The starting design is a 73-residue minibinder that lays two helices against a largely helical surface of its target, a DUF2384 domain-containing protein from Gammaproteobacteria.

Target sequence: MSSMTPEERIVLTRATMVILDSWQLKTEEMRTLLGLSEKTRARSFQKFRSHEPFPDDSGVSRRADYVRKIAGALHTSYPTNPLMGGRWLRQRHRRFGRAPLAVLMEDGEAGLVAVLAELDCTFSWDLSGSRPA

Starting design: DENLEYRLVIILMQAEDYLDKFKKLARIYREAKKSGSPEAPRIKKPLKFIMKKFRKTMKAIEIFIEEIKKENQ

In silico complex, binder last:
């Protein structure tokens, strides 16, 4: 959040890719979720899984941070079932009237915020905007 | 599962977030108590809540570490 080394950015990128793969998202869904350019190719995602960080863009960084927080909240709720996150995202949720994944795909960054707020009511408590690494 | 270490990073970041929130609220609570503020009792319930969330996340970490141990035998 403050100054990050290139190595730290790569670790966070790879952690985000592990999450997205565990949710069994298509490449197009990953681009939409992260706010990546439509020109971002499948081979770029191979590099994100191994040695390249996401583009240095504040919107992409915020969205990736929300993705990791959503995954953390899901893992805390379902610690023995790594497939449960993807399943939860695809089942119709009463509060949304649709699957949480649909909220994520259709509502942009506000969708990420809405899904995180549903999973973790403490999310709004952190108003500082910066975090220690 | 070769990605277990990255999954652990994700839940450790969650635990760090809850700990940071606890530290901030604890500071606010201590300052309110010292000054005799009527706000002090209103802060205690959120403090208990965040500590409960932290303990739940630590339990998830324990379960995950046991899974890693099984993978590495």
């Amino acid at each position: 959040m403050s100054s990050m080394t290139p190595e730290e950015r790569i670790v966070l990128t790879r952690a985000t890719m592990v999450i997205l793969d565990s949710w069994q998202l298509k490449t197009e869904e990953m681009r939409t979720l992260l706010g990546l350019s439509e020109k971002t190719r499948a081979r770029s995602f191979q590099k994100f899984r191994s040695h390249e960080p996401f583009p240095d863009d504040s919107g992409v960084s915020r969205r990736a941070d929300y993705v990791r927080k959503i995954a953390g909240a899901l893992h805390t709720s379902y610690p023995t079932n790594p497939l449960m996150g993807g399943r939860w995202l695809r089942q119709r949720h009463r509060r949304f009237g649709r699957a949480p994944l649909a909220v994520l795909m259709e509502d942009g960054e506000a969708g990420l915020v809405a899904v995180l707020a549903e999973l973790d009511c403490t999310f709004s408590w952190d108003l500082s905007g910066s975090r220690p690494a | 599962d070769e990605n277990l270490e990255y999954r652990l990073v994700i839940i450790l970041m969650q635990a760090e977030d809850y700990l940071d929130k606890f530290k901030k609220l604890a500071r606010i609570y201590r300052e309110a108590k010292k000054s005799g503020s009527p706000e002090a009792p209103r802060i205690k319930k959120p403090l208990k809540f965040i500590m409960k969330k932290f303990r739940k996340t630590m339990k998830a970490i324990e379960i995950f570490i046991e899974e890693i141990k099984k993978e590495n035998q």

The binder's first helix runs from the target's Val11, Arg14 and Val18, past Gly72 and His75, to Asp120, Thr122 and Trp125. Its second helix returns from Trp125 toward Thr76, Pro79 and Thr80. All structures and binding effects described here are computed, not measured. Each mutation is made in the binder and judged against the reference, the best design so far.

## Mutant 1: K21L

K21L is expected to reduce affinity greatly. The binder's Lys21, in the first helix, packs against the target's Thr122 and hydrogen-bonds to it, including to its backbone. Leucine's side chain cannot form such bonds, and the mutant has no reliably predicted binding position.

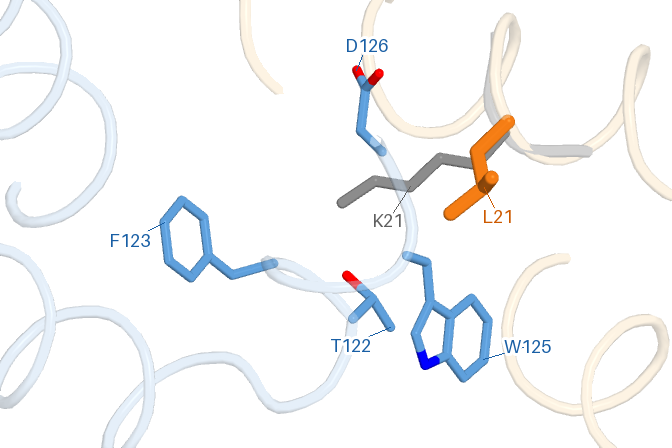
K21L overlaid on the reference pose near Thr122 and Trp125, with the old side chain gray, the new one orange and target residues blue. These views use one predicted model apiece and draw its polar contacts as dashes; only those that persist from model to model count as bonds in the text.

## Mutant 2: Y6W

With Y6W, affinity is expected to fall. Tryptophan covers the same target patch as the binder's Tyr6 (Val11, Arg14, Ala15 and Val18) but loses the hydrogen bond to Arg14, while the binder's Asn3 leaves Val18. A larger ring apparently cannot make up for the polar link.

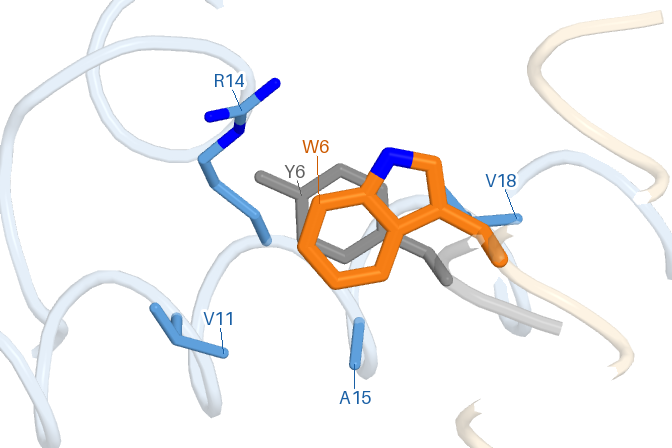
Y6W beside the target's Val11, Arg14, Ala15 and Val18.

## Mutant 3: Y18M

A large loss of affinity is expected from Y18M. The binder's Tyr18, in the first helix, rests on the target's Asp120 and Thr122 and hydrogen-bonds to Asp120. Methionine has neither ring nor hydroxyl, and the complex can no longer be modelled with confidence.

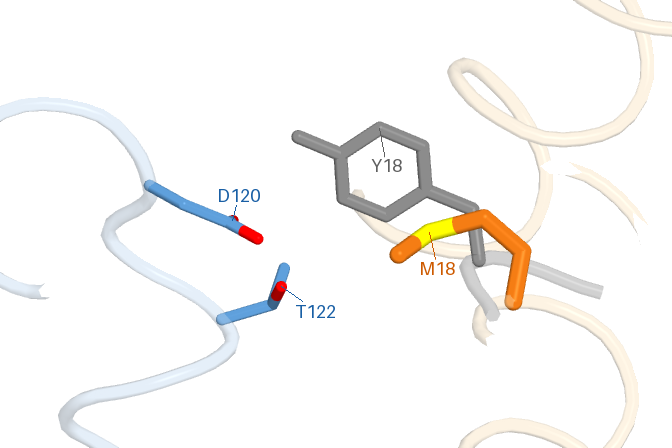
Y18M beside the target's Asp120 and Thr122.

## Mutant 4: K21I

K21I is expected to reduce affinity sharply, and its placement on the target is uncertain. Like leucine, isoleucine offers hydrocarbon without the amino group of lysine, suggesting that packing alone does not satisfy the target's Thr122.

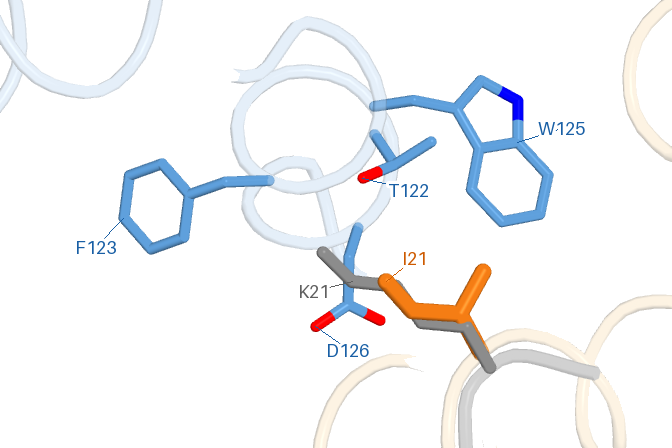
K21I near the target's Thr122, Phe123 and Trp125.

## Mutant 5: Y18F

Y18F is expected to reduce affinity. Removing just the hydroxyl eliminates the hydrogen bond to the target's Asp120, and the ring now only grazes Asp120 and Thr122. The binder's Gln14 also replaces its Thr57 in bonding to the target's Thr76. The hydroxyl probably holds the ring in place.

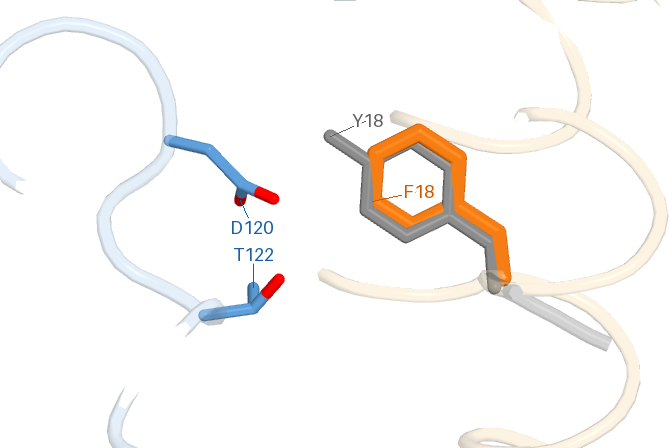
Y18F beside the target's Asp120 and Thr122.

## Mutant 6: Y6E

Y6E is expected to leave affinity about the same, so the reference stands. Glutamate gives up the target's Val11 but still packs against Arg14, Ala15 and Val18, and a salt bridge replaces the hydrogen bond to Arg14. Together with Y6W, this suggests that pairing with the arginine matters more than an aromatic ring.

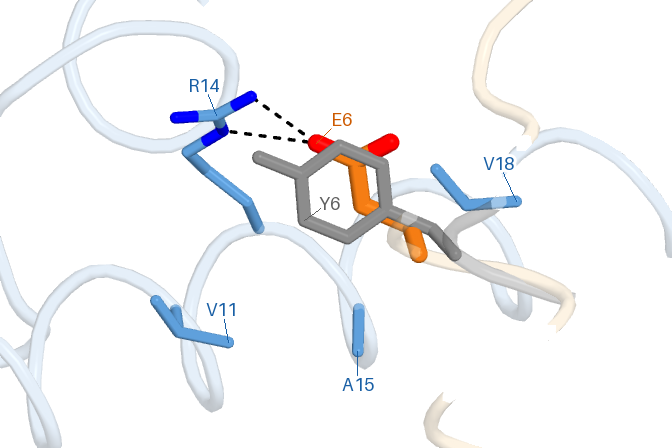
Y6E among the target's Val11, Arg14, Ala15 and Val18.

## Mutant 7: K21G

For K21G, the expected reduction in affinity is again large. Glycine removes the side chain that reaches the target's Thr122, and no dependable binding arrangement emerges. Bulky and minimal replacements fare alike, pointing to the lost hydrogen bonds as a shared cause.

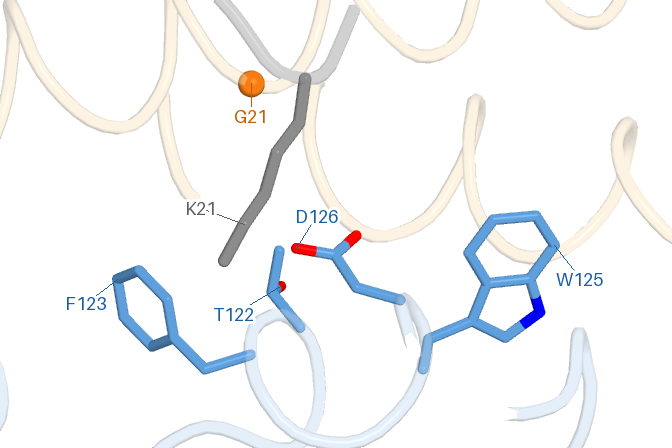
K21G near the target's Thr122, Phe123 and Trp125.

## Mutant 8: K53N

Affinity is expected to drop with K53N. Neither residue makes a lasting target contact from this second-helix position, although the binder's Lys21 loses its packing against the target's Thr122. The effect may be indirect, or reflect the removal of positive charge near the target's Asp120.

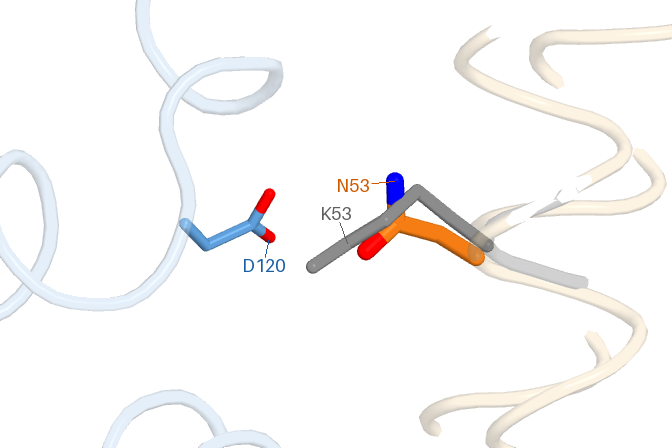
K53N with the target's Asp120.

## Mutant 9: I50T

Little change in affinity is expected from I50T, which is not kept. The binder's Ile50, in the second helix, packs against the target's Thr122 and Trp125, whereas threonine only brushes them. The binder's Lys21 loses its bond to the Thr122 backbone, but an unfavorable approach between the binder's Asp17 and the target's Asp120 also disappears, perhaps compensating.

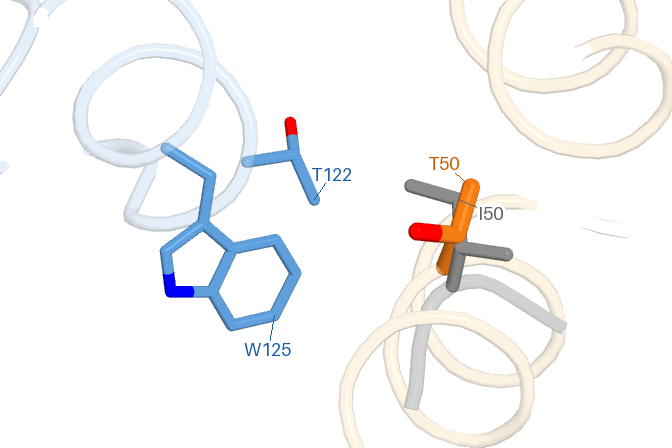
I50T beside the target's Thr122 and Trp125.

## Mutant 10: Q14E

Q14E is expected to reduce affinity severely. The binder's Gln14, midway along the first helix, lies against the target's Gly72, and with glutamate there the docking becomes unreliable. A likely reason is the added negative charge close to the target's Asp120, which already faces the binder's Asp17.

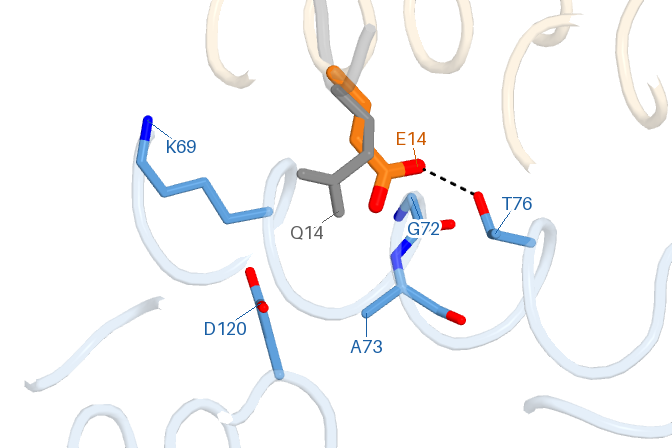
Q14E near the target's Gly72, Thr76 and Asp120.

## Mutant 11: V9L

V9L is expected to enhance affinity greatly and becomes the reference. The binder's Val9 has no consistent target contact, while the longer leucine just reaches the target's Val11 and Ala15. Farther along, the binder's Gln14 gains a hydrogen bond to the backbone of the target's Ala73. So light a touch hardly explains the gain by itself; the first helix may be better seated.

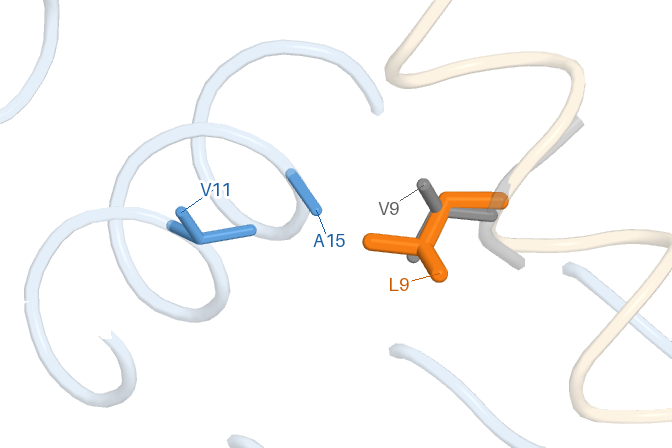
V9L beside the target's Val11 and Ala15.

## Mutant 12: I50V

On the V9L background, I50V is expected to reduce affinity. Valine keeps the target's Trp125 but loses Thr122, and the binder's Gln14 switches its hydrogen bond from the target's Ala73 to Thr76. Since the similarly sized threonine was tolerated earlier, this switch may matter more than the lost packing.

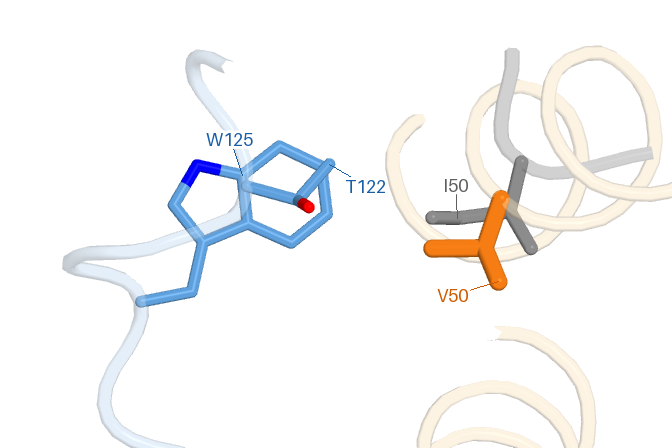
I50V beside the target's Thr122 and Trp125.

## Mutant 13: Q14R

The expected effect of Q14R is reduced affinity. Arginine packs against the target's Gly72 and Ala73, hydrogen-bonds to Thr76 and forms a salt bridge with Asp120, but forfeits the Ala73 backbone bond. The binder's Lys21 and Thr57 also lose their hydrogen bonds to the target's Thr122 and Thr76, respectively. The new contacts seem to cost more than they return.

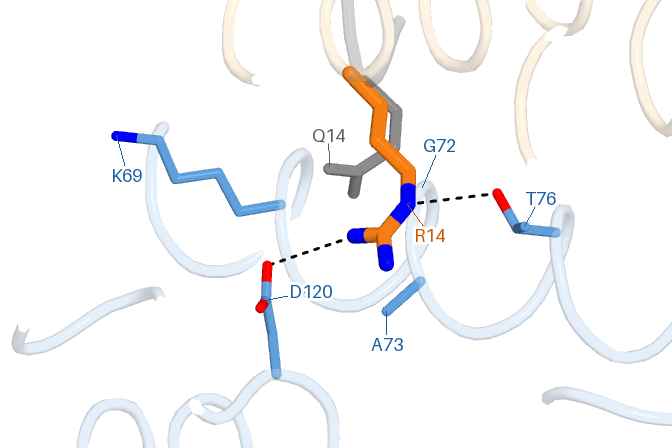
Q14R among the target's Gly72, Ala73, Thr76 and Asp120.

## Mutant 14: K56L

K56L is expected to lower affinity. The binder's Lys56, in the second helix, lies against the target's Thr76, which leucine scarcely reaches. The binder's Ile28 gains packing on the target's Leu127 and Gly129, yet the bond from the binder's Gln14 to the target's Ala73 disappears, suggesting a less favorable seating.

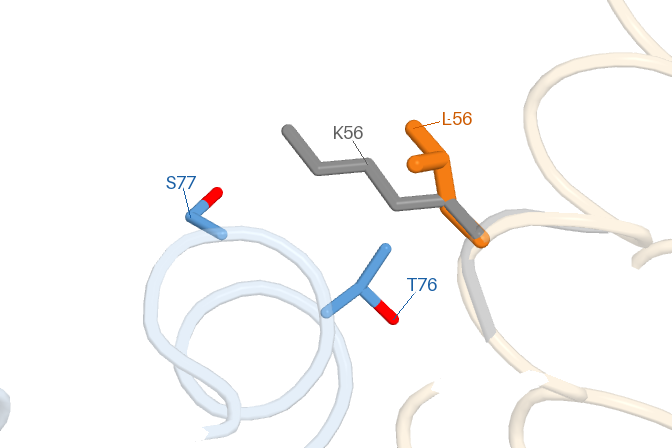
K56L beside the target's Thr76 and Ser77.

## Mutant 15: F64Q

F64Q is expected to enhance affinity, and it joins V9L in the reference. The binder's Phe64, late in the second helix, touched the target's His75 at the start but no longer makes steady contact, and neither does glutamine. The benefit appears indirect: the binder's Arg7 now packs against the target's His75 and Pro82, and its Ile10 against Ala15, although its Ile63 leaves Pro79.

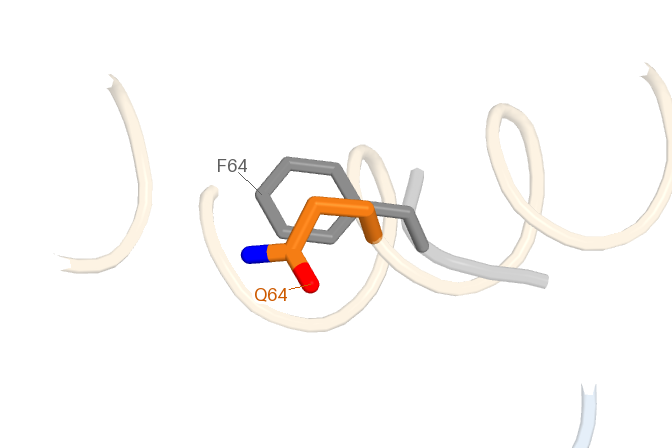
F64Q, with no target residue close enough to be drawn.

## Mutant 16: Q14R

Introduced into V9L/F64Q, Q14R is again expected to reduce affinity. Arginine makes the same contacts as before, while the binder's Tyr6, Ile10 and Tyr18 lose packing on the target's Val11, Ala15 and Asp120, respectively. Both backgrounds lose the bond to the target's Ala73 backbone, which a salt bridge apparently cannot replace.

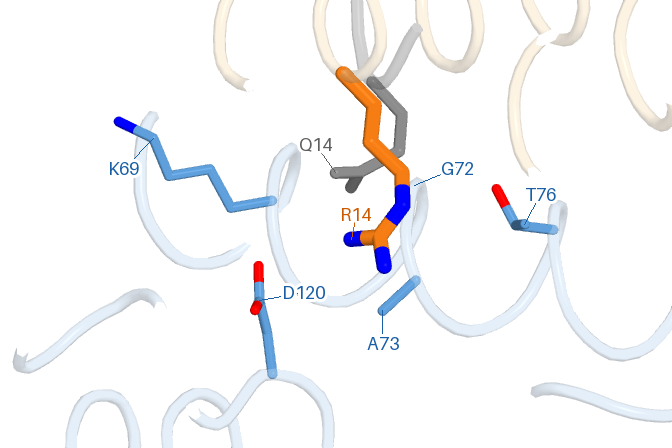
Q14R among the target's Gly72, Ala73, Thr76 and Asp120.

## Mutant 17: P46M

Expected affinity is essentially unchanged by P46M, and proline stays. Either residue packs against the target's Trp125 from the binder's second helix, suggesting that this ring accepts differently shaped nonpolar partners.

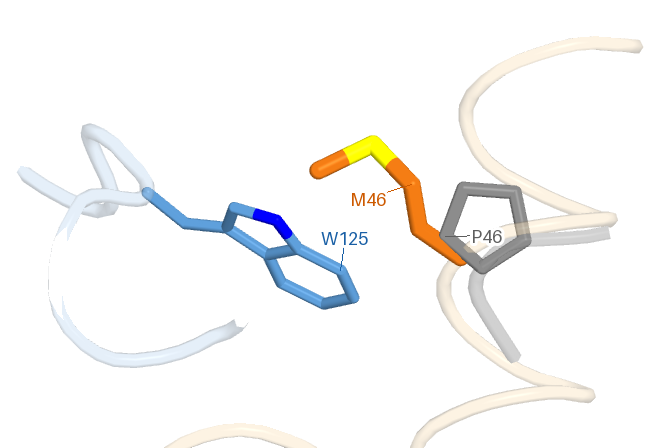
P46M beside the target's Trp125.

## Mutant 18: Y18D

Y18D is expected to reduce affinity. Aspartate loses the tyrosine's hydrogen bond and packing with the target's Asp120, and may be repelled by it. The binder's Lys53 forms a salt bridge with Asp120 and its Arg7 hydrogen-bonds to the target's His75, but its Ile50 leaves the target's Thr122 and Trp125.

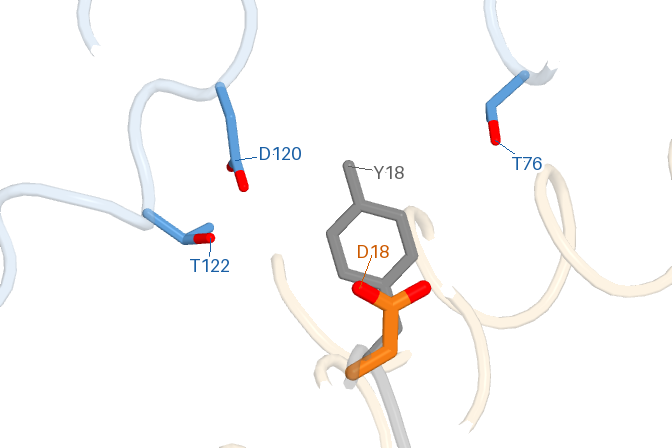
Y18D near the target's Thr76, Asp120 and Thr122.

## What the target favors

The best design is V9L/F64Q, with a confidently modelled interface and far higher expected affinity than the start.

Final design: DENLEYRLLIILMQAEDYLDKFKKLARIYREAKKSGSPEAPRIKKPLKFIMKKFRKTMKAIEIQIEEIKKENQ

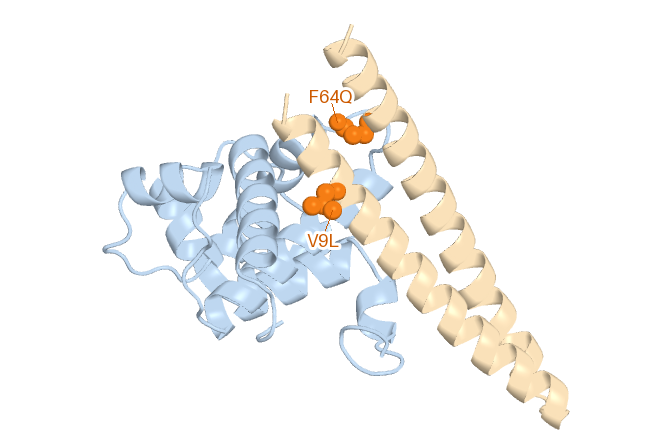
The final complex, with the target pale blue, the binder pale orange and the V9L/F64Q side chains as orange spheres.

The predictions favor a polar center on the binder's first helix: Gln14 bonding to the target's Ala73 backbone, Tyr18 offering its hydroxyl to Asp120, and Lys21 bonding to Thr122. Every replacement tried at these positions lowers expected affinity. Binder position 6 suits a partner for the target's Arg14, either tyrosine or glutamate.

Nonpolar packing flanks this center. The binder's Leu9 and Ile10 lie near the target's Ala15, while its Leu25, Pro46, Phe49 and Ile50 gather around Trp125, though only some of these were varied. The predictions also prefer lysine at binder positions 53 and 56 and glutamine at 64. They argue against acidic residues at 14 or 18, against nonpolar substitutes for the hydrogen-bonding side chains, and against new contacts that displace established ones.